Shaping a minibinder for Cas2

The surface this binder covers is a helix, a loop and an exposed strand on Cas2, a CRISPR-associated endonuclease from Frankiaceae. Every structure and binding effect described here is inferred by computation, not observed in a lab.

The target sequence: MTEPDGRFLVSFDVSSDRRRRKVATALERHGPKVLRSVYDLDLSVGRLDRLAARLTGLVEPDDHIVIVPYCPRCRQ

The starting binder, 93 residues long: DEFTTKNGKMIMEKKDKKKGGIEITGTFRLAANPKKPDEDVLIIFLKYERVGDFPALTLSAGKAKNIKKLQKKDKKDIAAAVKAFLKFVRENQ

A model of the two together, with the target as the first chain:
């Protein structure tokens, strides 16, 4: 059983249209697109691990995917 | 620190950065031919960095000599490597 434990911004720079669509498809299951090639996700730790593995399987030379954890409630 | 999968090897390192930041990297070399692991490799770079409250995880790939793209047979090795890397991050931040 998984519950959302955190929020993540995911930005990707993938040159292939085919691979960009696969990345977008993997991300949109977990949250909305907020900018071109940027998604705002809700994920548990276990789901983050599986997503990171799936995304790593999609990168090829010169591709980059960045996942930035953030906490909407962790403000100073 | 090293982590080995069926067809690959990952070397993980932690570096302290100025102002109390950290950088943790994993370089995963996945052999196309297990008998010659230093040839025909796919290189996957995993990087975690945190400076203050700004963590970021970067997934990227290096040049593969004779591998044009990842294959389905590589998924288990990649998943194991990513899992090991994230565990290492959680233990060393």
């Amino acid at each position: 059983m998984t519950e959302p434990d955190g929020r993540f911004l995911v930005s990707f720079d993938v040159s292939s249209d085919r691979r960009r669509r696969k990345v977008a498809t993997a991300l949109e299951r977990h949250g909305p697109k907020v900018l071109r090639s940027v998604y705002d996700l809700d994920l548990s730790v276990g789901r983050l691990d599986r997503l990171a593995a799936r995304l790593t399987g999609l990168v090829e030379p010169d591709d980059h995917i960045v996942i930035v954890p953030y906490c909407p409630r962790c403000r100073q | 620190d090293e982590f080995t999968t069926k067809n690959g090897k990952m070397i993980m390192e932690k570096k302290d950065k100025k102002k109390g930041g950290i950088e943790i990297t994993g370089t995963f070399r996945l052999a196309a031919n297990p008998k010659k692991p230093d040839e025909d490799v796919l290189i996957i770079f995993l990087k975690y960095e945190r400076v203050g409250d700004f963590p970021a995880l970067t997934l990227s790939a290096g040049k593969a000599k004779n591998i044009k793209k990842l294959q389905k047979k590589d998924k288990k090795d990649i998943a194991a490597a990513v899992k090991a890397f994230l565990k290492f991050v959680r233990e060393n931040q």

The binder's fifth strand pairs with the target's strand, Leu57 and Leu59 making backbone hydrogen bonds to target Ile67 and Ile65. The binder's helix lies against the target's, with its Arg90 forming a salt bridge to target Asp49. Each step makes one or two swaps in the running best and is compared with it.

Step 1. Are I78F and V82A together expected to enhance or reduce affinity?

Result: Expected to reduce it sharply. In the binder's helix, Ile78 rests on target Thr56 and Gly57, and Val82 on Ala52, Ala53 and Thr56. With one enlarged and the other trimmed, no reliable complex emerges. Either swap could spoil the fit, and neither is kept.

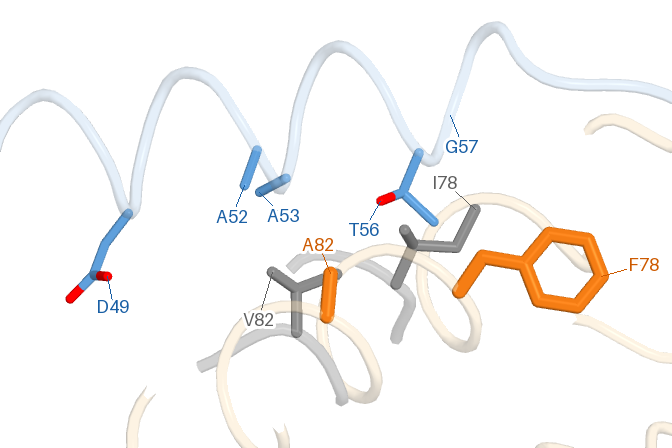
V82A and I78F near target Ala52, Ala53, Thr56 and Gly57, with old side chains gray, new ones orange and target residues blue. Dashes in these pictures mark polar contacts in a single prediction; the text counts only contacts that most of the models share.

Step 2. What happens to predicted affinity with L59W?

Result: It falls steeply. Binder Leu59 nestles against target Leu55 and Ile65 while its backbone pairs the strands. The tryptophan variant has no dependable placement, probably because its double ring is too bulky here. Leucine stays.

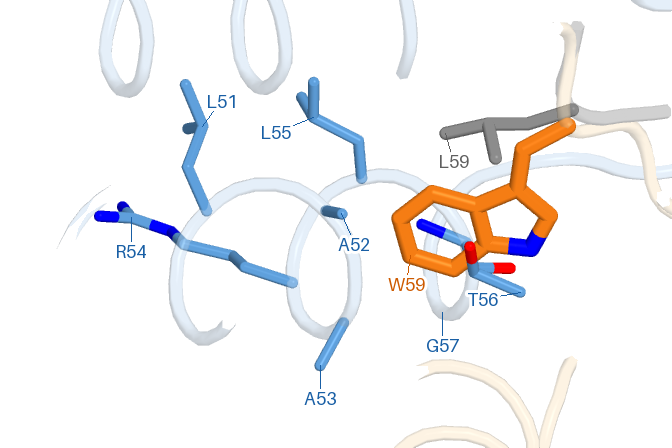
L59W, laid onto the earlier design's pose, near target Leu55 and Thr56.

Step 3. Does L86D favour or disfavour binding in the model?

Result: It strongly disfavours it. Leu86, in the binder's helix, leans on target Asp49. Aspartate would replace a greasy contact with like charge facing like, which may be why the binding geometry becomes uncertain. The swap is dropped.

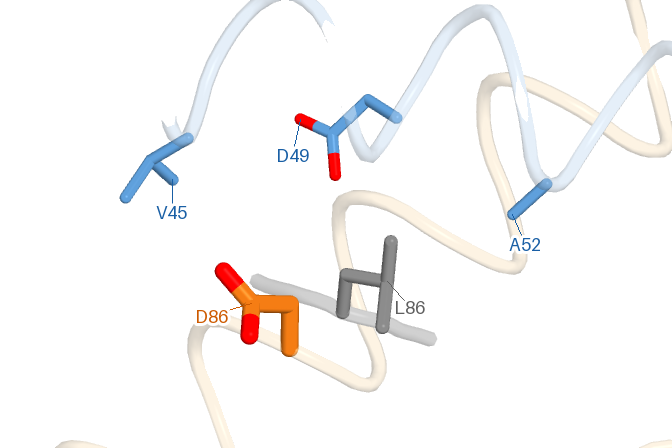
L86D beside target Val45, Asp49 and Ala52.

Step 4. Are Y48F and P55S bad news for predicted binding?

Result: No, very good news, and both enter the running best. Binder position 48, in the fourth strand, has no lasting target contact as either residue. In the fifth strand, Pro55 sits on target Pro69, whereas serine only grazes Ile67, Val68 and Pro69. Binder Asp53 gains a salt bridge to target Arg73, while binder Leu70 leaves target Gly57. Removing proline may relax the strand, but the swaps' contributions cannot be separated.

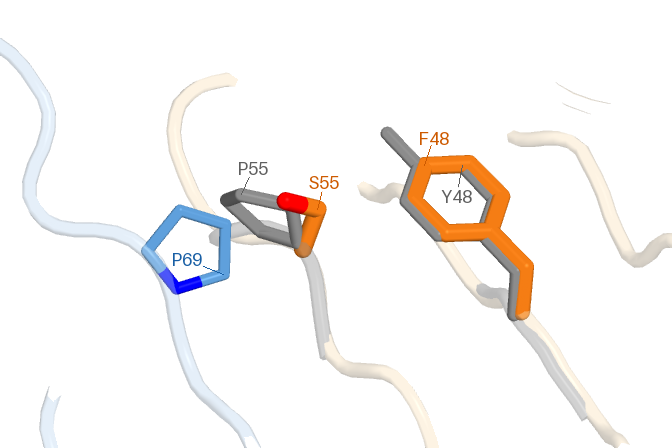
P55S and Y48F, shown with target Pro69.

Step 5. Are L57V and L86R predicted to weaken or strengthen binding?

Result: To weaken it greatly, so both are discarded. Binder Leu57 lies on target Ile67, and the shorter valine might reach it less well. Arginine at 86 looks like a partner for target Asp49, but gives up leucine's nonpolar surface. No credible pose remains to show which matters.

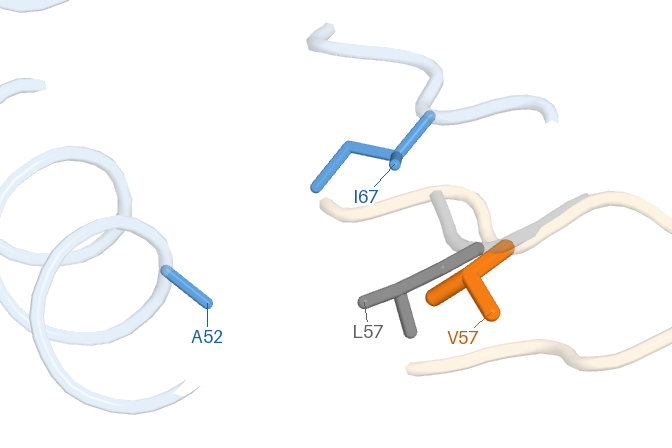
L57V with target Ala52 and Ile67.

Step 6. How do K63L and I78V change predicted affinity?

Result: They probably lower it. Lys63, in a binder loop, lies against target Pro61, which leucine hardly reaches. Val78 keeps target Thr56 but loses Gly57, although binder Leu70 returns there. Thinner packing at either position could explain the drop, and neither swap stays.

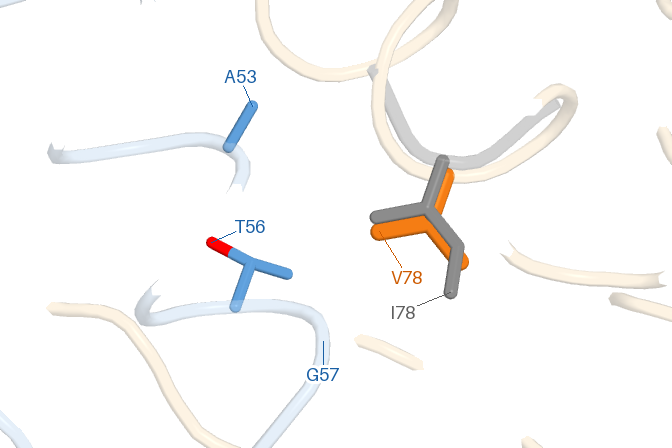
I78V near target Ala53, Thr56 and Gly57.

Step 7. Should we expect S55R and K63A to enhance affinity or reduce it?

Result: We should expect a reduction. Binder Arg55 makes fuller contact with target Pro69 than serine does, but Ala63 lets go of target Pro61, and the bridge from binder Asp53 to target Arg73 disappears. Those losses may outweigh the gain. The running best stands.

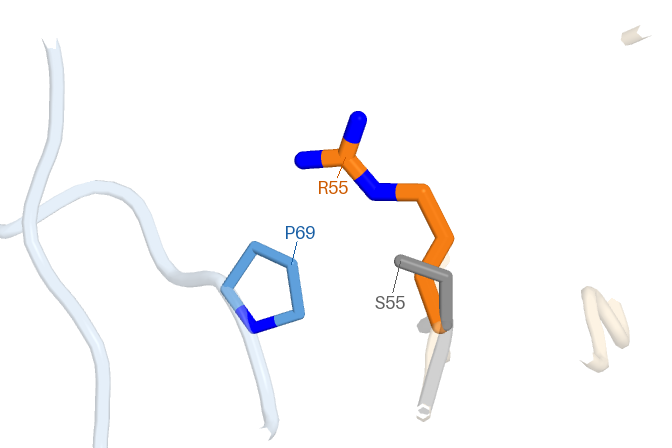
S55R beside target Pro69.

Step 8. What does K69R do to predicted affinity?

Result: It holds about steady. Binder Lys69, a loop residue, touches target Glu60 in the starting design but has no persistent contact in the running best. Arginine keeps the charge and finds no partner either, so lysine remains.

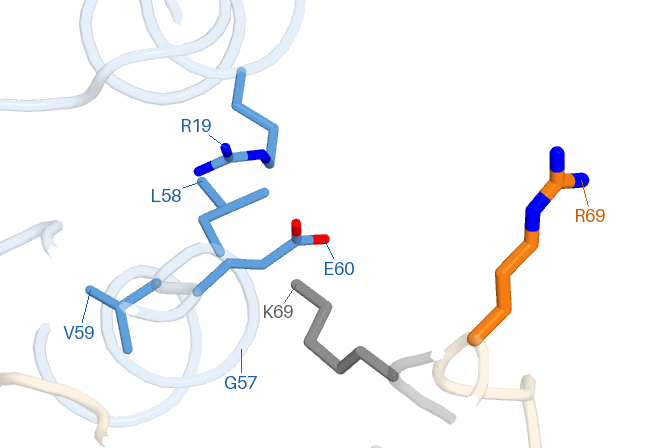
K69R near target Val59 and Glu60.

Step 9. Is A61L predicted to favour binding or disfavour it?

Result: To disfavour it heavily. Ala61, in the binder's fifth strand, tucks its methyl group against target Val59 and Glu60. With leucine, the binder cannot be placed with confidence, suggesting too little room. Alanine is retained.

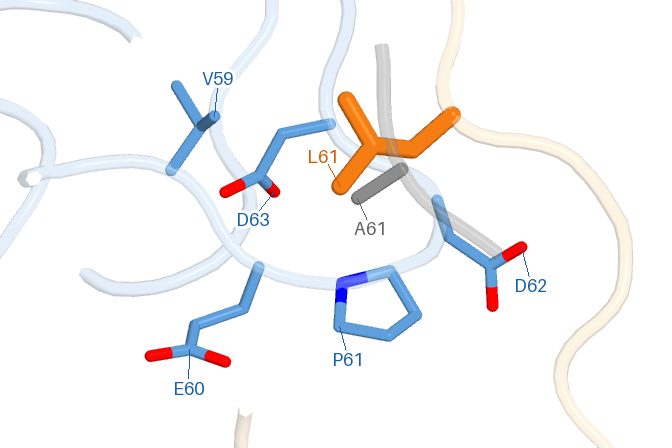
A61L against the target stretch from Val59 to Asp63.

Step 10. Do T58V and A61G spell bad news for modelled binding?

Result: Yes, they do. In the binder's pairing strand, Thr58 only brushes the target, while valine settles onto target Val66. Gly61, however, trades alanine's packing for faint contacts from target Val59 to Asp63. The missing methyl and a floppier backbone are plausible costs, though neither swap is tested alone. Both are set aside.

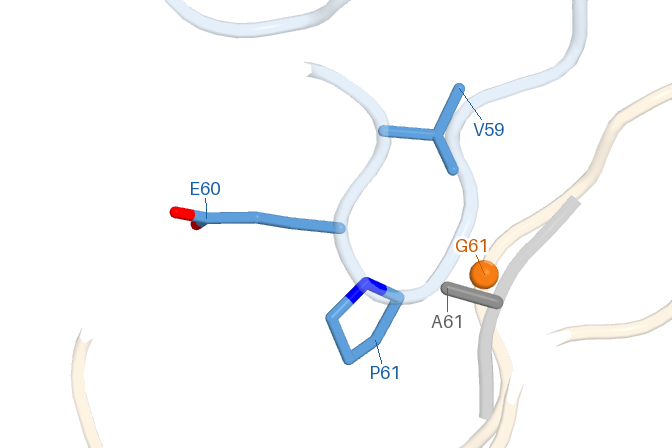
A61G beside target Val59, Glu60 and Pro61.

Step 11. Do A61K and G62M weaken or strengthen predicted binding?

Result: They weaken it considerably. Binder Lys61 keeps alanine's contacts, adding a hydrogen bond to the backbone of target Val59 and a salt bridge to Glu60. In the adjoining binder loop, Met62 loses glycine's light touch on target Pro61. These contacts do not explain the fall; perhaps the loop needs glycine's flexibility, or lysine strains the fit. Neither is kept.

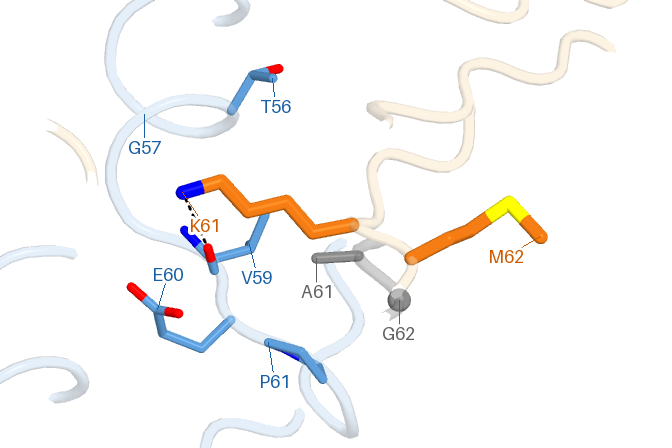
A61K and G62M near target Val59, Glu60 and Pro61.

Step 12. How does L86F change the computed affinity?

Result: It probably lowers it a lot. The ring extends the binder's contact from target Asp49 to Leu48 and Ala52, but the salt bridges from binder Asp53 to target Arg73 and binder Arg90 to target Asp49 both vanish. Its bulk may nudge the binder out of alignment. Leu86 stays.

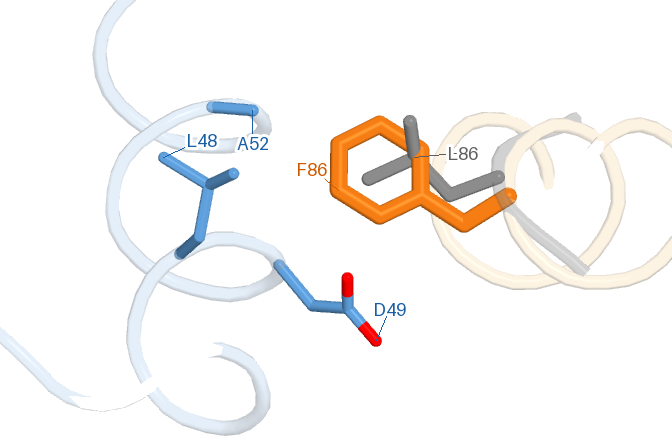
L86F against target Leu48, Asp49 and Ala52.

Step 13. Is V82L expected to be affinity-enhancing or affinity-reducing?

Result: Expected to be strongly reducing. Binder Val82 fits against target Ala52, Ala53 and Thr56, whereas leucine yields no trustworthy arrangement. Small side chains let helices approach closely, and one extra carbon may hold these apart. Valine remains.

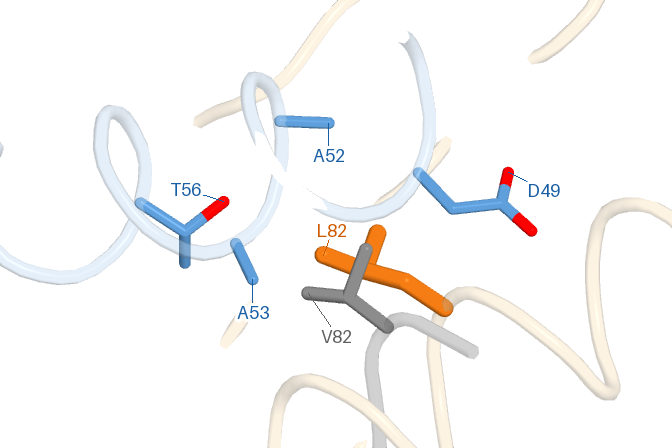
V82L facing target Ala52, Ala53 and Thr56.

Step 14. Which way does predicted affinity move with S55A and A61V?

Result: It falls a long way. Binder Ala55 packs against target Pro69, and Val61 adds contact with Pro61 and backbone hydrogen bonds to target Asp62 and Asp63. But the binder shifts: its Ile44 leaves target Thr56, its Leu59 leaves Leu55, and its Asp53 loses Arg73. The new bonds seem to come at the expense of central packing, and both swaps are dropped.

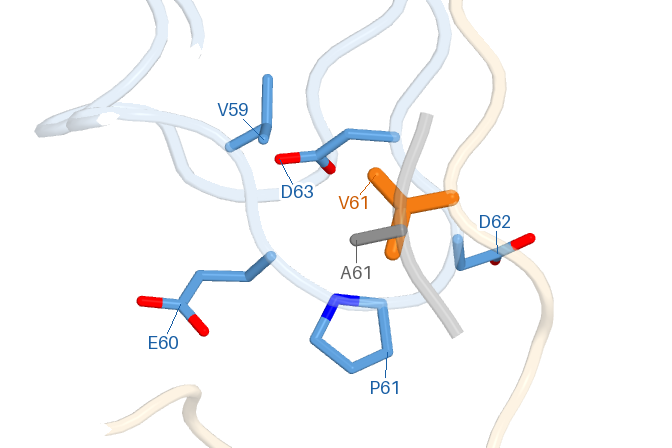
A61V beside the target stretch from Val59 to Asp63.

Step 15. Do I67P and K83F favour or disfavour binding in the prediction?

Result: They favour it, and both join the running best. Lys83, in the binder's helix, scarcely meets target Asp49, while phenylalanine spreads over Asp49, Arg50 and Ala53. Binder Leu70 also regains target Gly57. Binder loop position 67 makes no regular contact before or after. The ring's packing is an appealing explanation, but proline may also help by stiffening the loop.

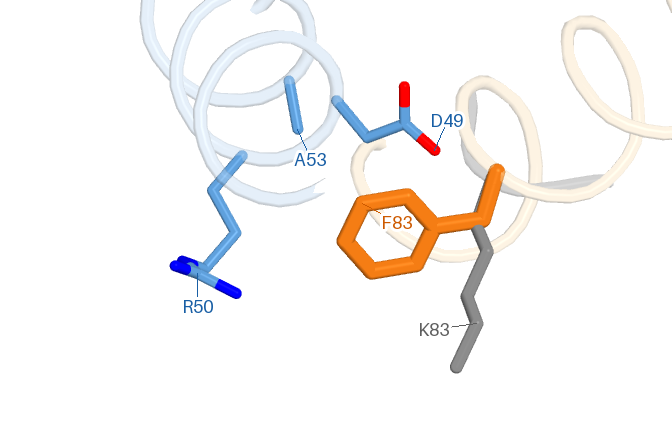
K83F against target Asp49, Arg50 and Ala53.

Step 16. Is L42K bad news for predicted binding?

Result: No, it is good news, and it is kept. Leu42, in the binder's fourth strand, has no stable target contact. Lysine hydrogen-bonds to the backbone of target Val59 and forms a salt bridge with Glu60. Binder Lys61 reaches the same partners in step 11, but supplying them from position 42 leaves Ala61 and Gly62 intact, which may be why it pays off here.

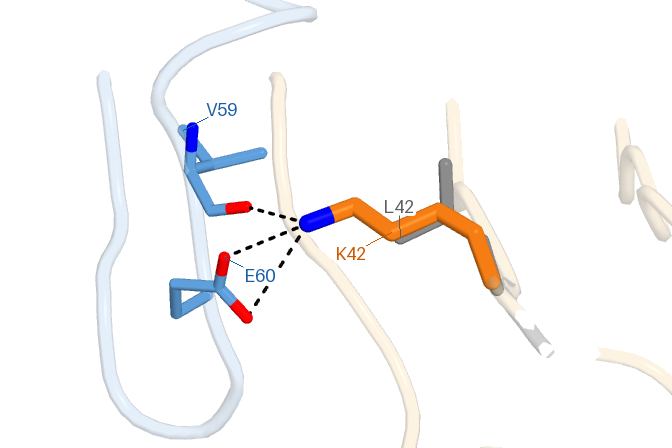
L42K with target Val59 and Glu60.

The overall best carries L42K, Y48F, P55S, I67P and K83F. It has a confidently modelled interface and is predicted to bind far better than the start.

Its sequence: DEFTTKNGKMIMEKKDKKKGGIEITGTFRLAANPKKPDEDVKIIFLKFERVGDFSALTLSAGKAKNPKKLQKKDKKDIAAAVFAFLKFVRENQ

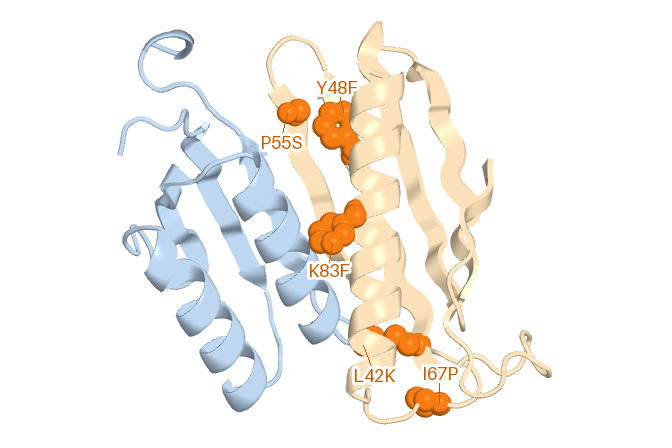
The whole final complex, with the target pale blue, the binder pale orange and side chains that differ from the start as orange spheres.

So what does this target want? The predictions favour a paired strand with binder Leu57 and Leu59 on target Ile67, Ile65 and Leu55, and a small Ala61 against the target's loop. Against the target's helix, they favour medium-sized nonpolar side chains: binder Ile44 and Ile78 on Thr56, Val82 on Ala52 and Ala53, and Leu86 on Asp49. Positive charge suits the target's acidic spots, with binder Lys42 reaching Glu60 and Arg90 reaching Asp49. An aromatic ring at binder position 83 and serine at 55 also belong to favoured designs, though each arrives with a companion swap.

The predictions argue against extra bulk at binder positions 59, 61, 82 and 86, against an acid facing target Asp49, and against new contacts that displace the existing packing or salt bridges.